# Reshaping a nanobody against a Micrococcales thioesterase

The target is a thioesterase from Micrococcales, possibly one domain of a larger protein.

Target sequence: MSRQLHLARLTARPRAAIPGQGLFDPSVTHLRVHPGDLDVFRHVNNGVYLQMMDVARTNLIADLGGSALLRERGWYPVVASSTVSYKRSLRLWQRFTITSRVLGWDPRVVYVEQEFTRAGQHVARARGRKRPT

Starting nanobody: EVQLQASGGGFVQPGGSLRLSCAASGSSLSRYPMGWFRQAPGKEREFVSAIMPSGSGRSYYADSVKGRFTISRDNSKNTVYLQMNSLRAEDTATYYCAPLFAALFPGGYDYWGQGTQVTVSS

This is the structural model for those sequences.
Amino acid sequence: MSRQLHLARLTARPRAAIPGQGLFDPSVTHLRVHPGDLDVFRHVNNGVYLQMMDVARTNLIADLGGSALLRERGWYPVVASSTVSYKRSLRLWQRFTITSRVLGWDPRVVYVEQEFTRAGQHVARARGRKRPT
Amino acid sequence: EVQLQASGGGFVQPGGSLRLSCAASGSSLSRYPMGWFRQAPGKEREFVSAIMPSGSGRSYYADSVKGRFTISRDNSKNTVYLQMNSLRAEDTATYYCAPLFAALFPGGYDYWGQGTQVTVSS
């Protein structure tokens, strides 16, 4: 299943909000590398990392109780800009997590950090701004 | 369509108190993280306080207001409050309420409304 289809499904049926989840508490998304995530060299395509981050940010919003807004508006999270640092590769069938957290915001943008980990080891880190388009 | 109205502002002496209200119509606020923001003339709009959806109970404050301001929620009235104590001249601003995700969605600025003016002067 493509990550675009994965994201569309989560937007239509967001996961339940976490009781007691605070604004700066991490949101954890568990994923596994599927064949559709790989390029011809059998590495996760850099664009797919961005799509996986979109999935995790949808869960971040849902965990904080924002799922009704997602359904009401019918949109995907949009990133105004991002910086991604890659340290380790992910391979087929590997399980990993994306931990997403709000760093702060102003009225126009939300600052978000997302970290990929596998077996407790850092894989990649991204920091980005998110605003409406 | 959700419409938000901030009210309760006014003129107050330093050390005084005010309570702001953010009432909504058209949709329940209970499921949204809600925030208060303020903008002084010539400055950018800044974060003041946030409250998580019902059930979590967590509240957050900018360092400049921590210990002086208290955010709360009354879901039966579909209203969020900001109790402002020990007010200072630097708290003078127009105060706005909005869902924390308003900036993330198309049309998010529609949630801001006109705000309510707070003026603290000796």

The site combines helical residues (Ile61, Leu64, Leu69), strand residues (Trp105, Val110) and loops bearing Leu23, Asp25 and Trp75. Numbering runs sequentially along each chain, without an antibody scheme. All structures and binding effects here are computed; none is measured.

## 1. Binder position 105

Is replacing phenylalanine 105 with tyrosine, in CDR3, predicted to strengthen or weaken the starting complex?

It strengthens it, and is carried forward. The ring keeps target Leu70 and Trp75 but trades Leu69 for Tyr76 and Pro77, while binder Pro106 gains a backbone hydrogen bond to target Trp75. This new seating may explain the gain.

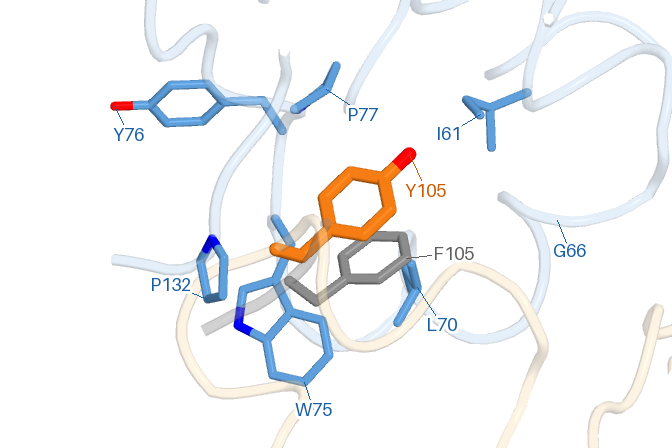
Phenylalanine 105 (old, gray) to tyrosine (new, orange), with target Leu70, Trp75, Tyr76 and Pro77 in blue. Dashes in these pictures mark polar contacts in a single prediction; the text counts only contacts that most of the models share.

## 2. Binder position 105

Is tyrosine 105 to serine predicted to improve on the best design so far?

No, it is a step backward. Of the ring's target partners, serine keeps only Trp75, probably being too small to cover this hydrophobic patch. Tyrosine stays.

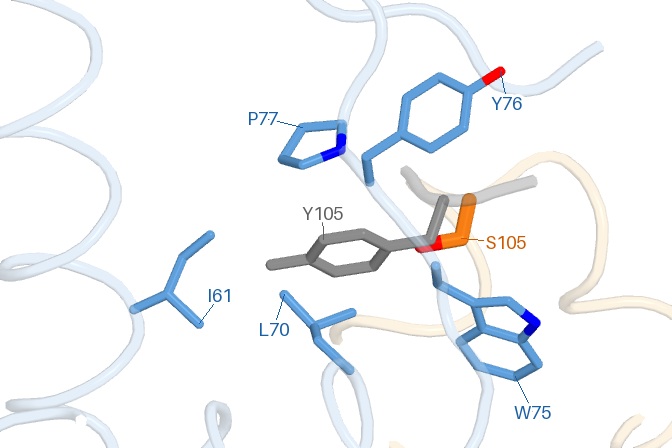
Tyrosine 105 to serine, with target Leu70, Trp75, Tyr76 and Pro77.

## 3. Binder positions 53, 56 and 58

Would a CDR2 variant with proline 53 to histidine, serine 56 to leucine and arginine 58 to glutamate be expected to bind better?

Probably not; it falls short. Histidine hydrogen-bonds to the target's Leu64 backbone, but leucine only grazes target Gly20, and glutamate forfeits the salt bridge to target Asp25. Charge reversal is a plausible cause, though untested alone.

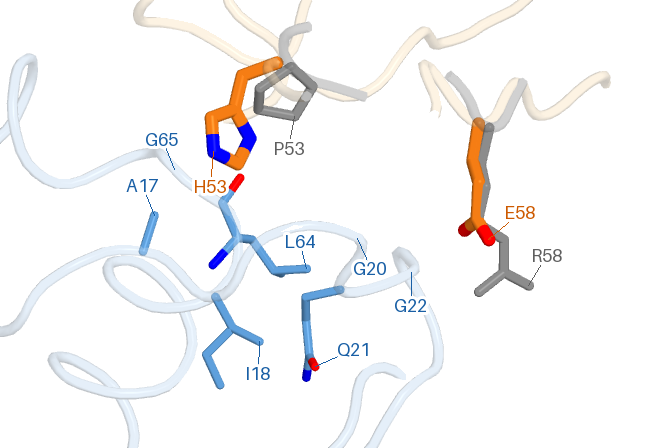
Arginine 58 to glutamate and proline 53 to histidine, with target Gly20, Gly22, Leu64 and Gly65.

## 4. Binder positions 53, 105 and 106

Do proline 53 to methionine, tyrosine 105 to phenylalanine and proline 106 to alanine strengthen or weaken the modelled complex?

They strengthen it, and all are kept. The pose shifts: methionine reaches target Ala17 and Gly65, where proline made little contact, and phenylalanine settles against target Pro77 and Val110. Alanine lies against target Trp75, where proline made a backbone hydrogen bond. No single replacement can take the credit.

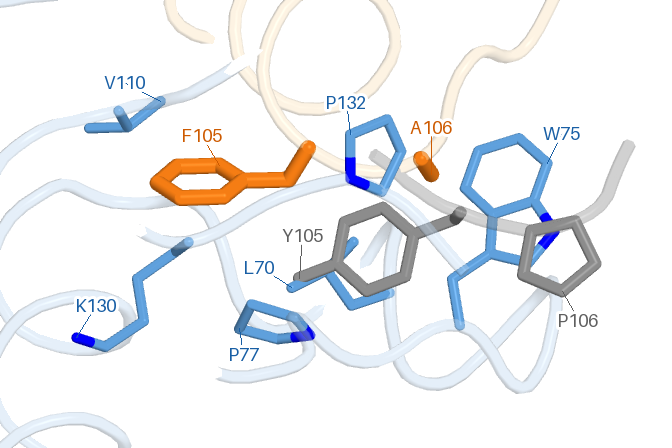
Tyrosine 105 to phenylalanine and proline 106 to alanine, with the old binder overlaid on the new pose beside target Trp75, Pro77 and Val110.

## 5. Binder position 32

Is tyrosine 32 to phenylalanine, in CDR1, a predicted improvement?

No, it is roughly equal. The ring keeps target Leu69 and adds Ala68, suggesting that the hydroxyl matters little here. Tyrosine stays.

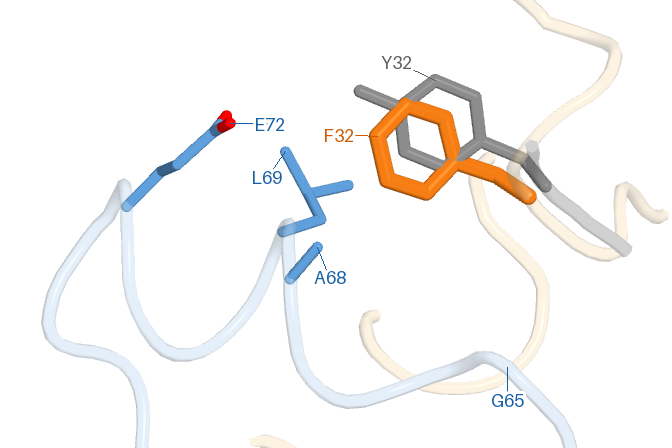
Tyrosine 32 to phenylalanine, with target Ala68 and Leu69.

## 6. Binder positions 106 and 107

If built, would a variant with alanine 106 to serine and glycine 107 to lysine be expected to bind better?

Probably not; it comes out even and is set aside. Serine touches target Trp75 as alanine does. Lysine reaches target Val78, Pro132 and Thr133, far more than glycine manages, without evident benefit.

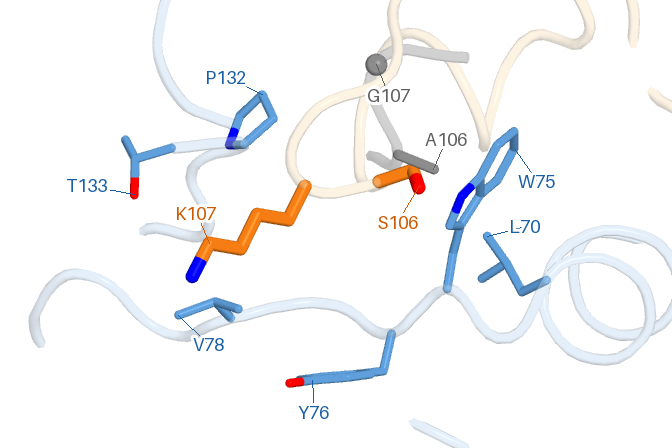
Alanine 106 to serine and glycine 107 to lysine, with target Trp75, Val78, Pro132 and Thr133.

## 7. Binder position 101

Does phenylalanine 101 to leucine, in CDR3, strengthen or weaken predicted binding?

It strengthens it, and leucine is kept. Both side chains touch target Leu64 and Gly66, but the smaller one may let the loop settle. Binder Leu104 now meets target Val110, binder Phe105 meets target Ile61, and binder Gly107 forms a backbone-to-backbone hydrogen bond with target Tyr76.

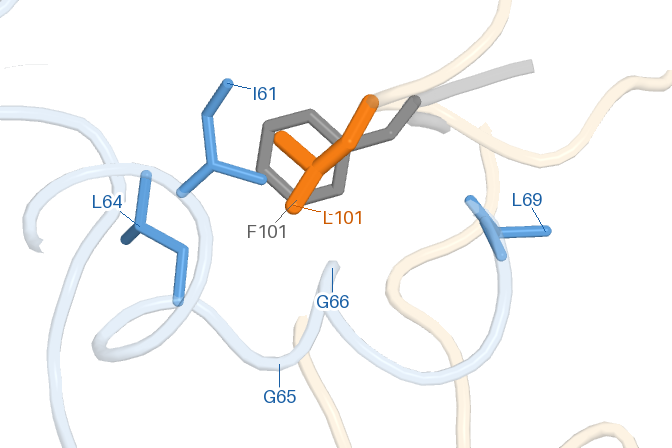
Phenylalanine 101 to leucine, with target Ile61, Leu64 and Gly66.

## 8. Binder positions 99 and 111

Are proline 99 to leucine and tyrosine 111 to phenylalanine predicted to improve on the best design so far?

Yes, and both are carried forward. The old residues touch target Leu69 and Trp75 respectively, while neither new one makes steady contact. Instead, binder Ala102 meets target Leu69 and binder Tyr109 meets target Gly74. CDR3 may be rearranging, but the contacts do not clearly explain the gain.

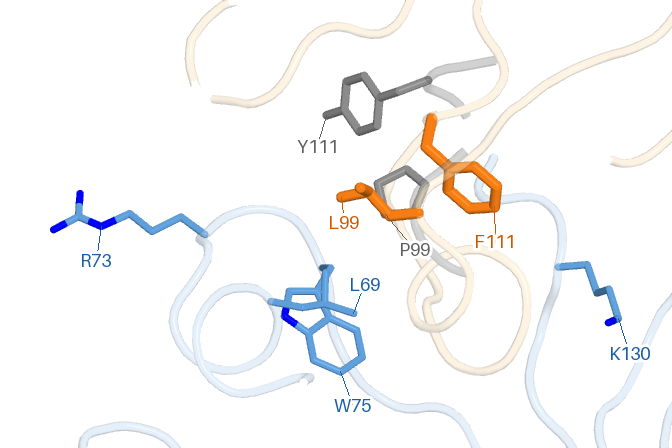
Tyrosine 111 to phenylalanine and proline 99 to leucine, with target Leu69 and Trp75.

## 9. Binder positions 101, 108 and 109

Would leucine 101 to tryptophan, glycine 108 to threonine and tyrosine 109 to phenylalanine be expected to give tighter binding?

Probably not; the variant falls far short. Tryptophan hydrogen-bonds to the target's Leu64 backbone, but the pose shifts and threonine finds no steady partner. Position 109 loses its hydrogen bond to target Glu72 and its packing against Glu72, Gly74 and Trp75. Added bulk and the missing hydroxyl could both contribute.

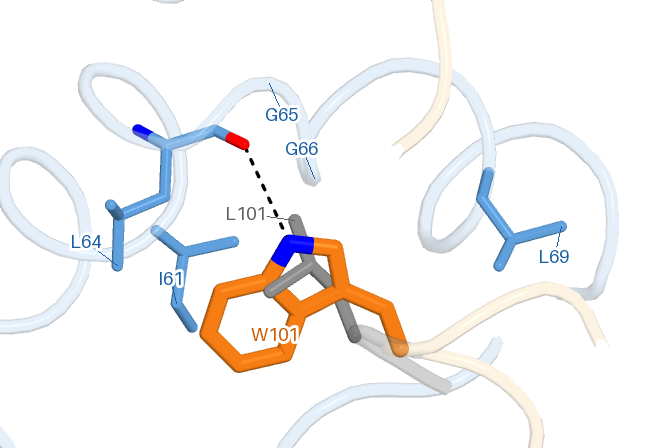
Leucine 101 to tryptophan, with target Leu64, Gly65 and Gly66.

## 10. Binder positions 105 and 109

Do phenylalanine 105 to leucine and tyrosine 109 to leucine strengthen or weaken the computed complex?

They weaken it. Leu105 still reaches target Ile61 and Val110, but Leu109 holds none of tyrosine's partners, and binder Gly107 loses its backbone bond. Either ring's removal could be responsible, and both rings stay.

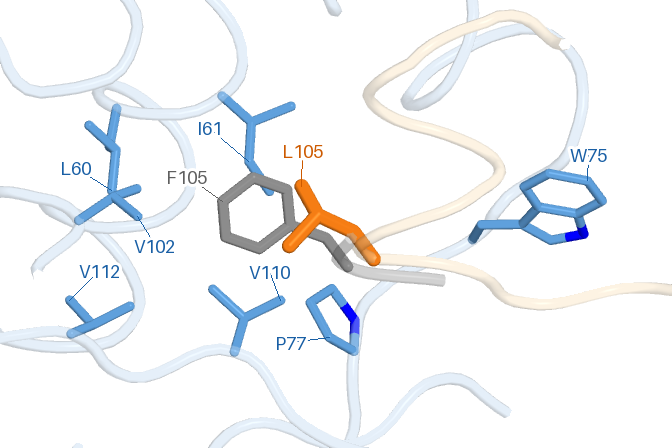
Phenylalanine 105 to leucine, with target Ile61 and Val110.

## 11. Binder position 108

Is glycine 108 to asparagine a predicted improvement?

No, it is about level. Asparagine hydrogen-bonds to the backbone of target Gly74, which glycine only brushes, and the loop gains backbone bonds to target Lys130. Binder Tyr109 leaves target Gly74 and Trp75, perhaps cancelling those gains. Glycine stays.

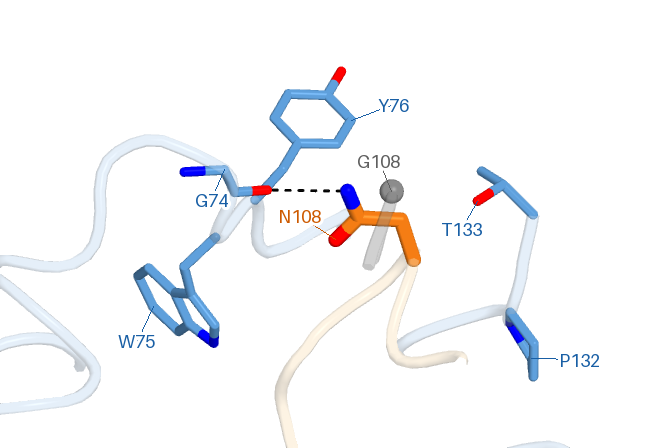
Glycine 108 to asparagine, with target Gly74, Trp75 and Tyr76.

## 12. Binder positions 58, 101 and 102

Would arginine 58 to lysine, leucine 101 to phenylalanine and alanine 102 to leucine be expected to beat the best design so far?

Probably not; the variant falls far behind. Lysine preserves the salt bridge to target Asp25, and Leu102 still touches target Leu69. However, binder Phe105 loses target Ile61 and binder Gly107 loses its backbone bond, undoing gains from variant 7. That points to bulk at 101, though the other replacements may add to the cost.

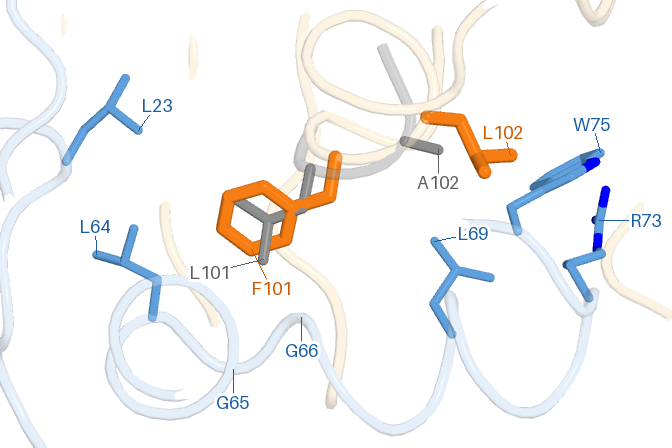
Leucine 101 to phenylalanine and alanine 102 to leucine, with target Leu64, Gly66 and Leu69.

## 13. Binder position 106

Does alanine 106 to lysine strengthen or weaken predicted binding?

It does neither. Lysine keeps target Trp75, adds Leu69 and forms a salt bridge with Glu72. Binder Gly107 loses its backbone bond and binder Tyr109 some packing, which may offset this. Alanine stays.

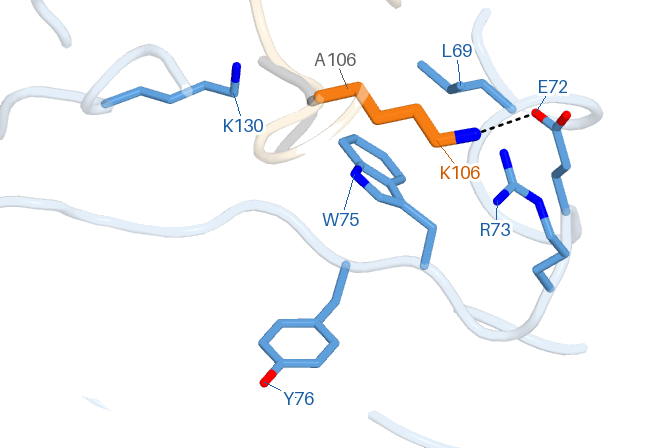
Alanine 106 to lysine, with target Leu69, Glu72 and Trp75.

## 14. Binder positions 105, 107 and 109

Are phenylalanine 105 to serine, glycine 107 to serine and tyrosine 109 to glutamate a predicted improvement?

No, they are a setback. Ser105 trades target Ile61 and Val110 for Trp75 and Pro132. Ser107 touches target Pro132 but lacks glycine's backbone bond, and Glu109 has no steady partner. Polar side chains seem poor substitutes for the rings, though the effects cannot be separated.

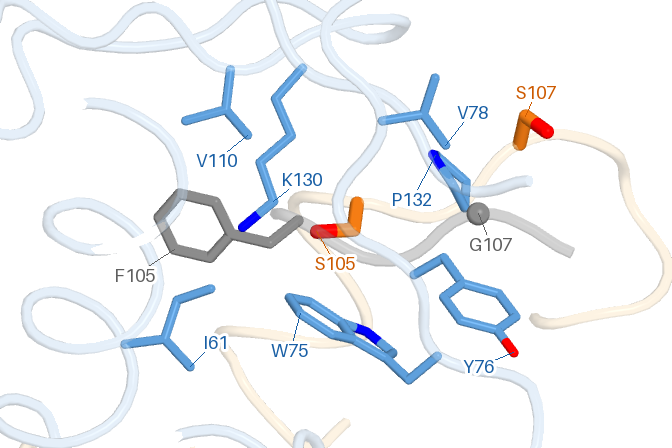
Phenylalanine 105 to serine and glycine 107 to serine, with target Ile61, Trp75, Val110 and Pro132.

## 15. Binder positions 58 and 101

If built, would a variant with arginine 58 to serine and leucine 101 to tryptophan be expected to bind better?

Probably not; it does much worse. Serine gives up the salt bridge to target Asp25. Tryptophan spreads across target Leu23, Leu64, Gly66 and Leu69, but the pose shifts and binder Glu44 loses its salt bridge to target Arg108. Lost charge pairing and crowding are both plausible causes.

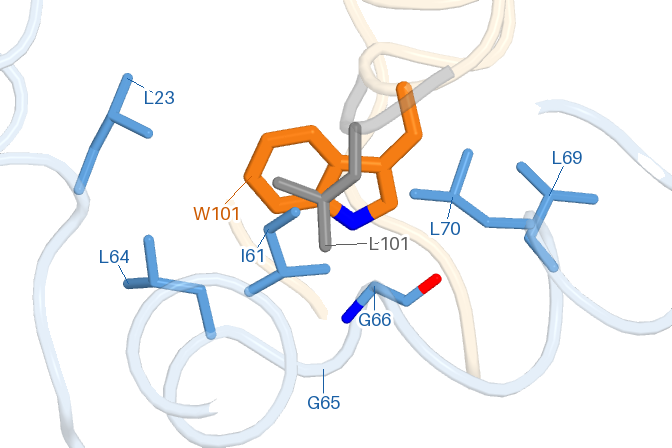
Leucine 101 to tryptophan, with target Leu23, Leu64, Gly66 and Leu69.

## 16. Binder positions 53 and 105

Do methionine 53 to threonine and phenylalanine 105 to serine strengthen or weaken the modelled complex?

They weaken it greatly. Threonine no longer reaches target Ala17 and Gly65, and serine leaves target Ile61 and Val110, only skimming Pro77. Shortening both side chains probably uncovers two hydrophobic patches at once.

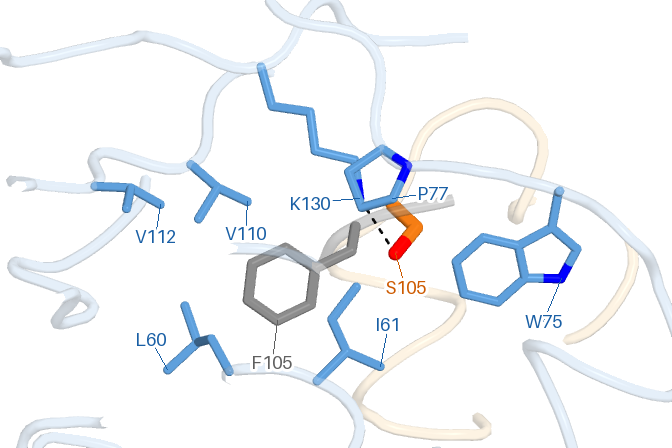
Phenylalanine 105 to serine, with target Ile61, Pro77 and Val110.

## 17. Binder position 105

Is phenylalanine 105 to leucine, alone, predicted to improve on the best design so far?

No, it is a step backward. Leucine keeps target Ile61 and Val110, yet binder Gly107 loses its backbone bond and binder Tyr109 some packing. A broad ring may fill this spot and support the loop better. This replacement could also account for the decline in variant 10.

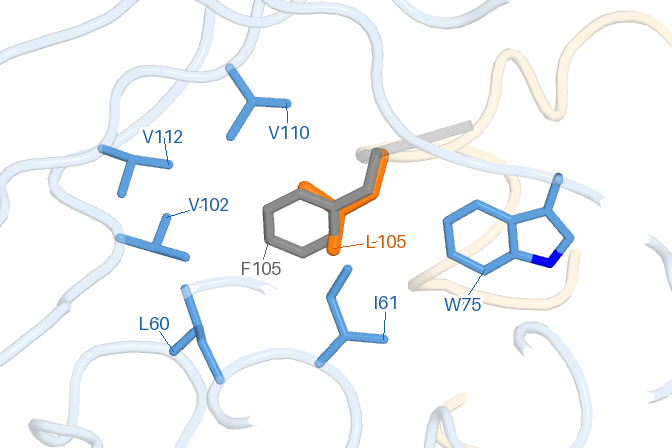
Phenylalanine 105 to leucine, with target Ile61, Trp75 and Val110.

## The best design and what the target wants

Variant 8 is the best overall, with a confidently modelled interface and far better predicted binding than the start. It carries Met53, Leu99, Leu101, Ala106 and Phe111, with position 105 back at phenylalanine.

Final sequence: EVQLQASGGGFVQPGGSLRLSCAASGSSLSRYPMGWFRQAPGKEREFVSAIMMSGSGRSYYADSVKGRFTISRDNSKNTVYLQMNSLRAEDTATYYCALLLAALFAGGYDFWGQGTQVTVSS

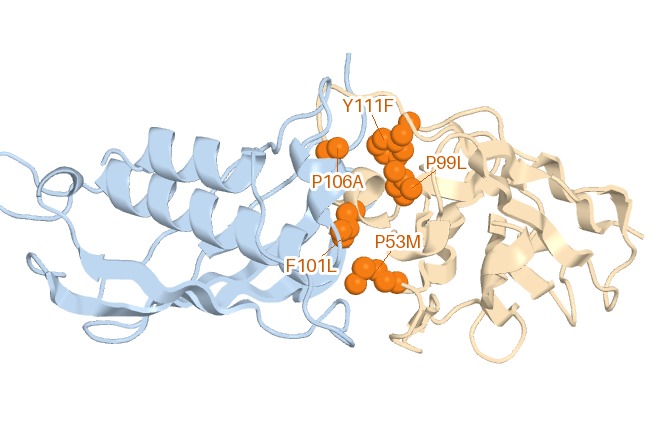
The final complex, with the target pale blue, the binder pale orange and side chains that differ from the start as orange spheres.

The predictions favor an aromatic ring at binder position 105, against target Ile61 and Val110, and a leucine at 101, against target Leu64. With less certainty, since these were only changed in combination, they favor methionine at 53, a positive charge at 58 facing target Asp25, and tyrosine at 109 beside target Glu72 and Trp75.

Untested binder residues complete the interface: Met52, Tyr60, Leu100 and Leu104 surround target Leu23, Phe47 meets target Trp105, and Glu44 pairs with target Arg108.

The predictions argue against large rings at 101, serine or leucine at 105, and probably against removing the charge pairing at 58. Extra contacts at 32 and 106 to 108 bring no net predicted gain, in some cases perhaps because they displace existing ones.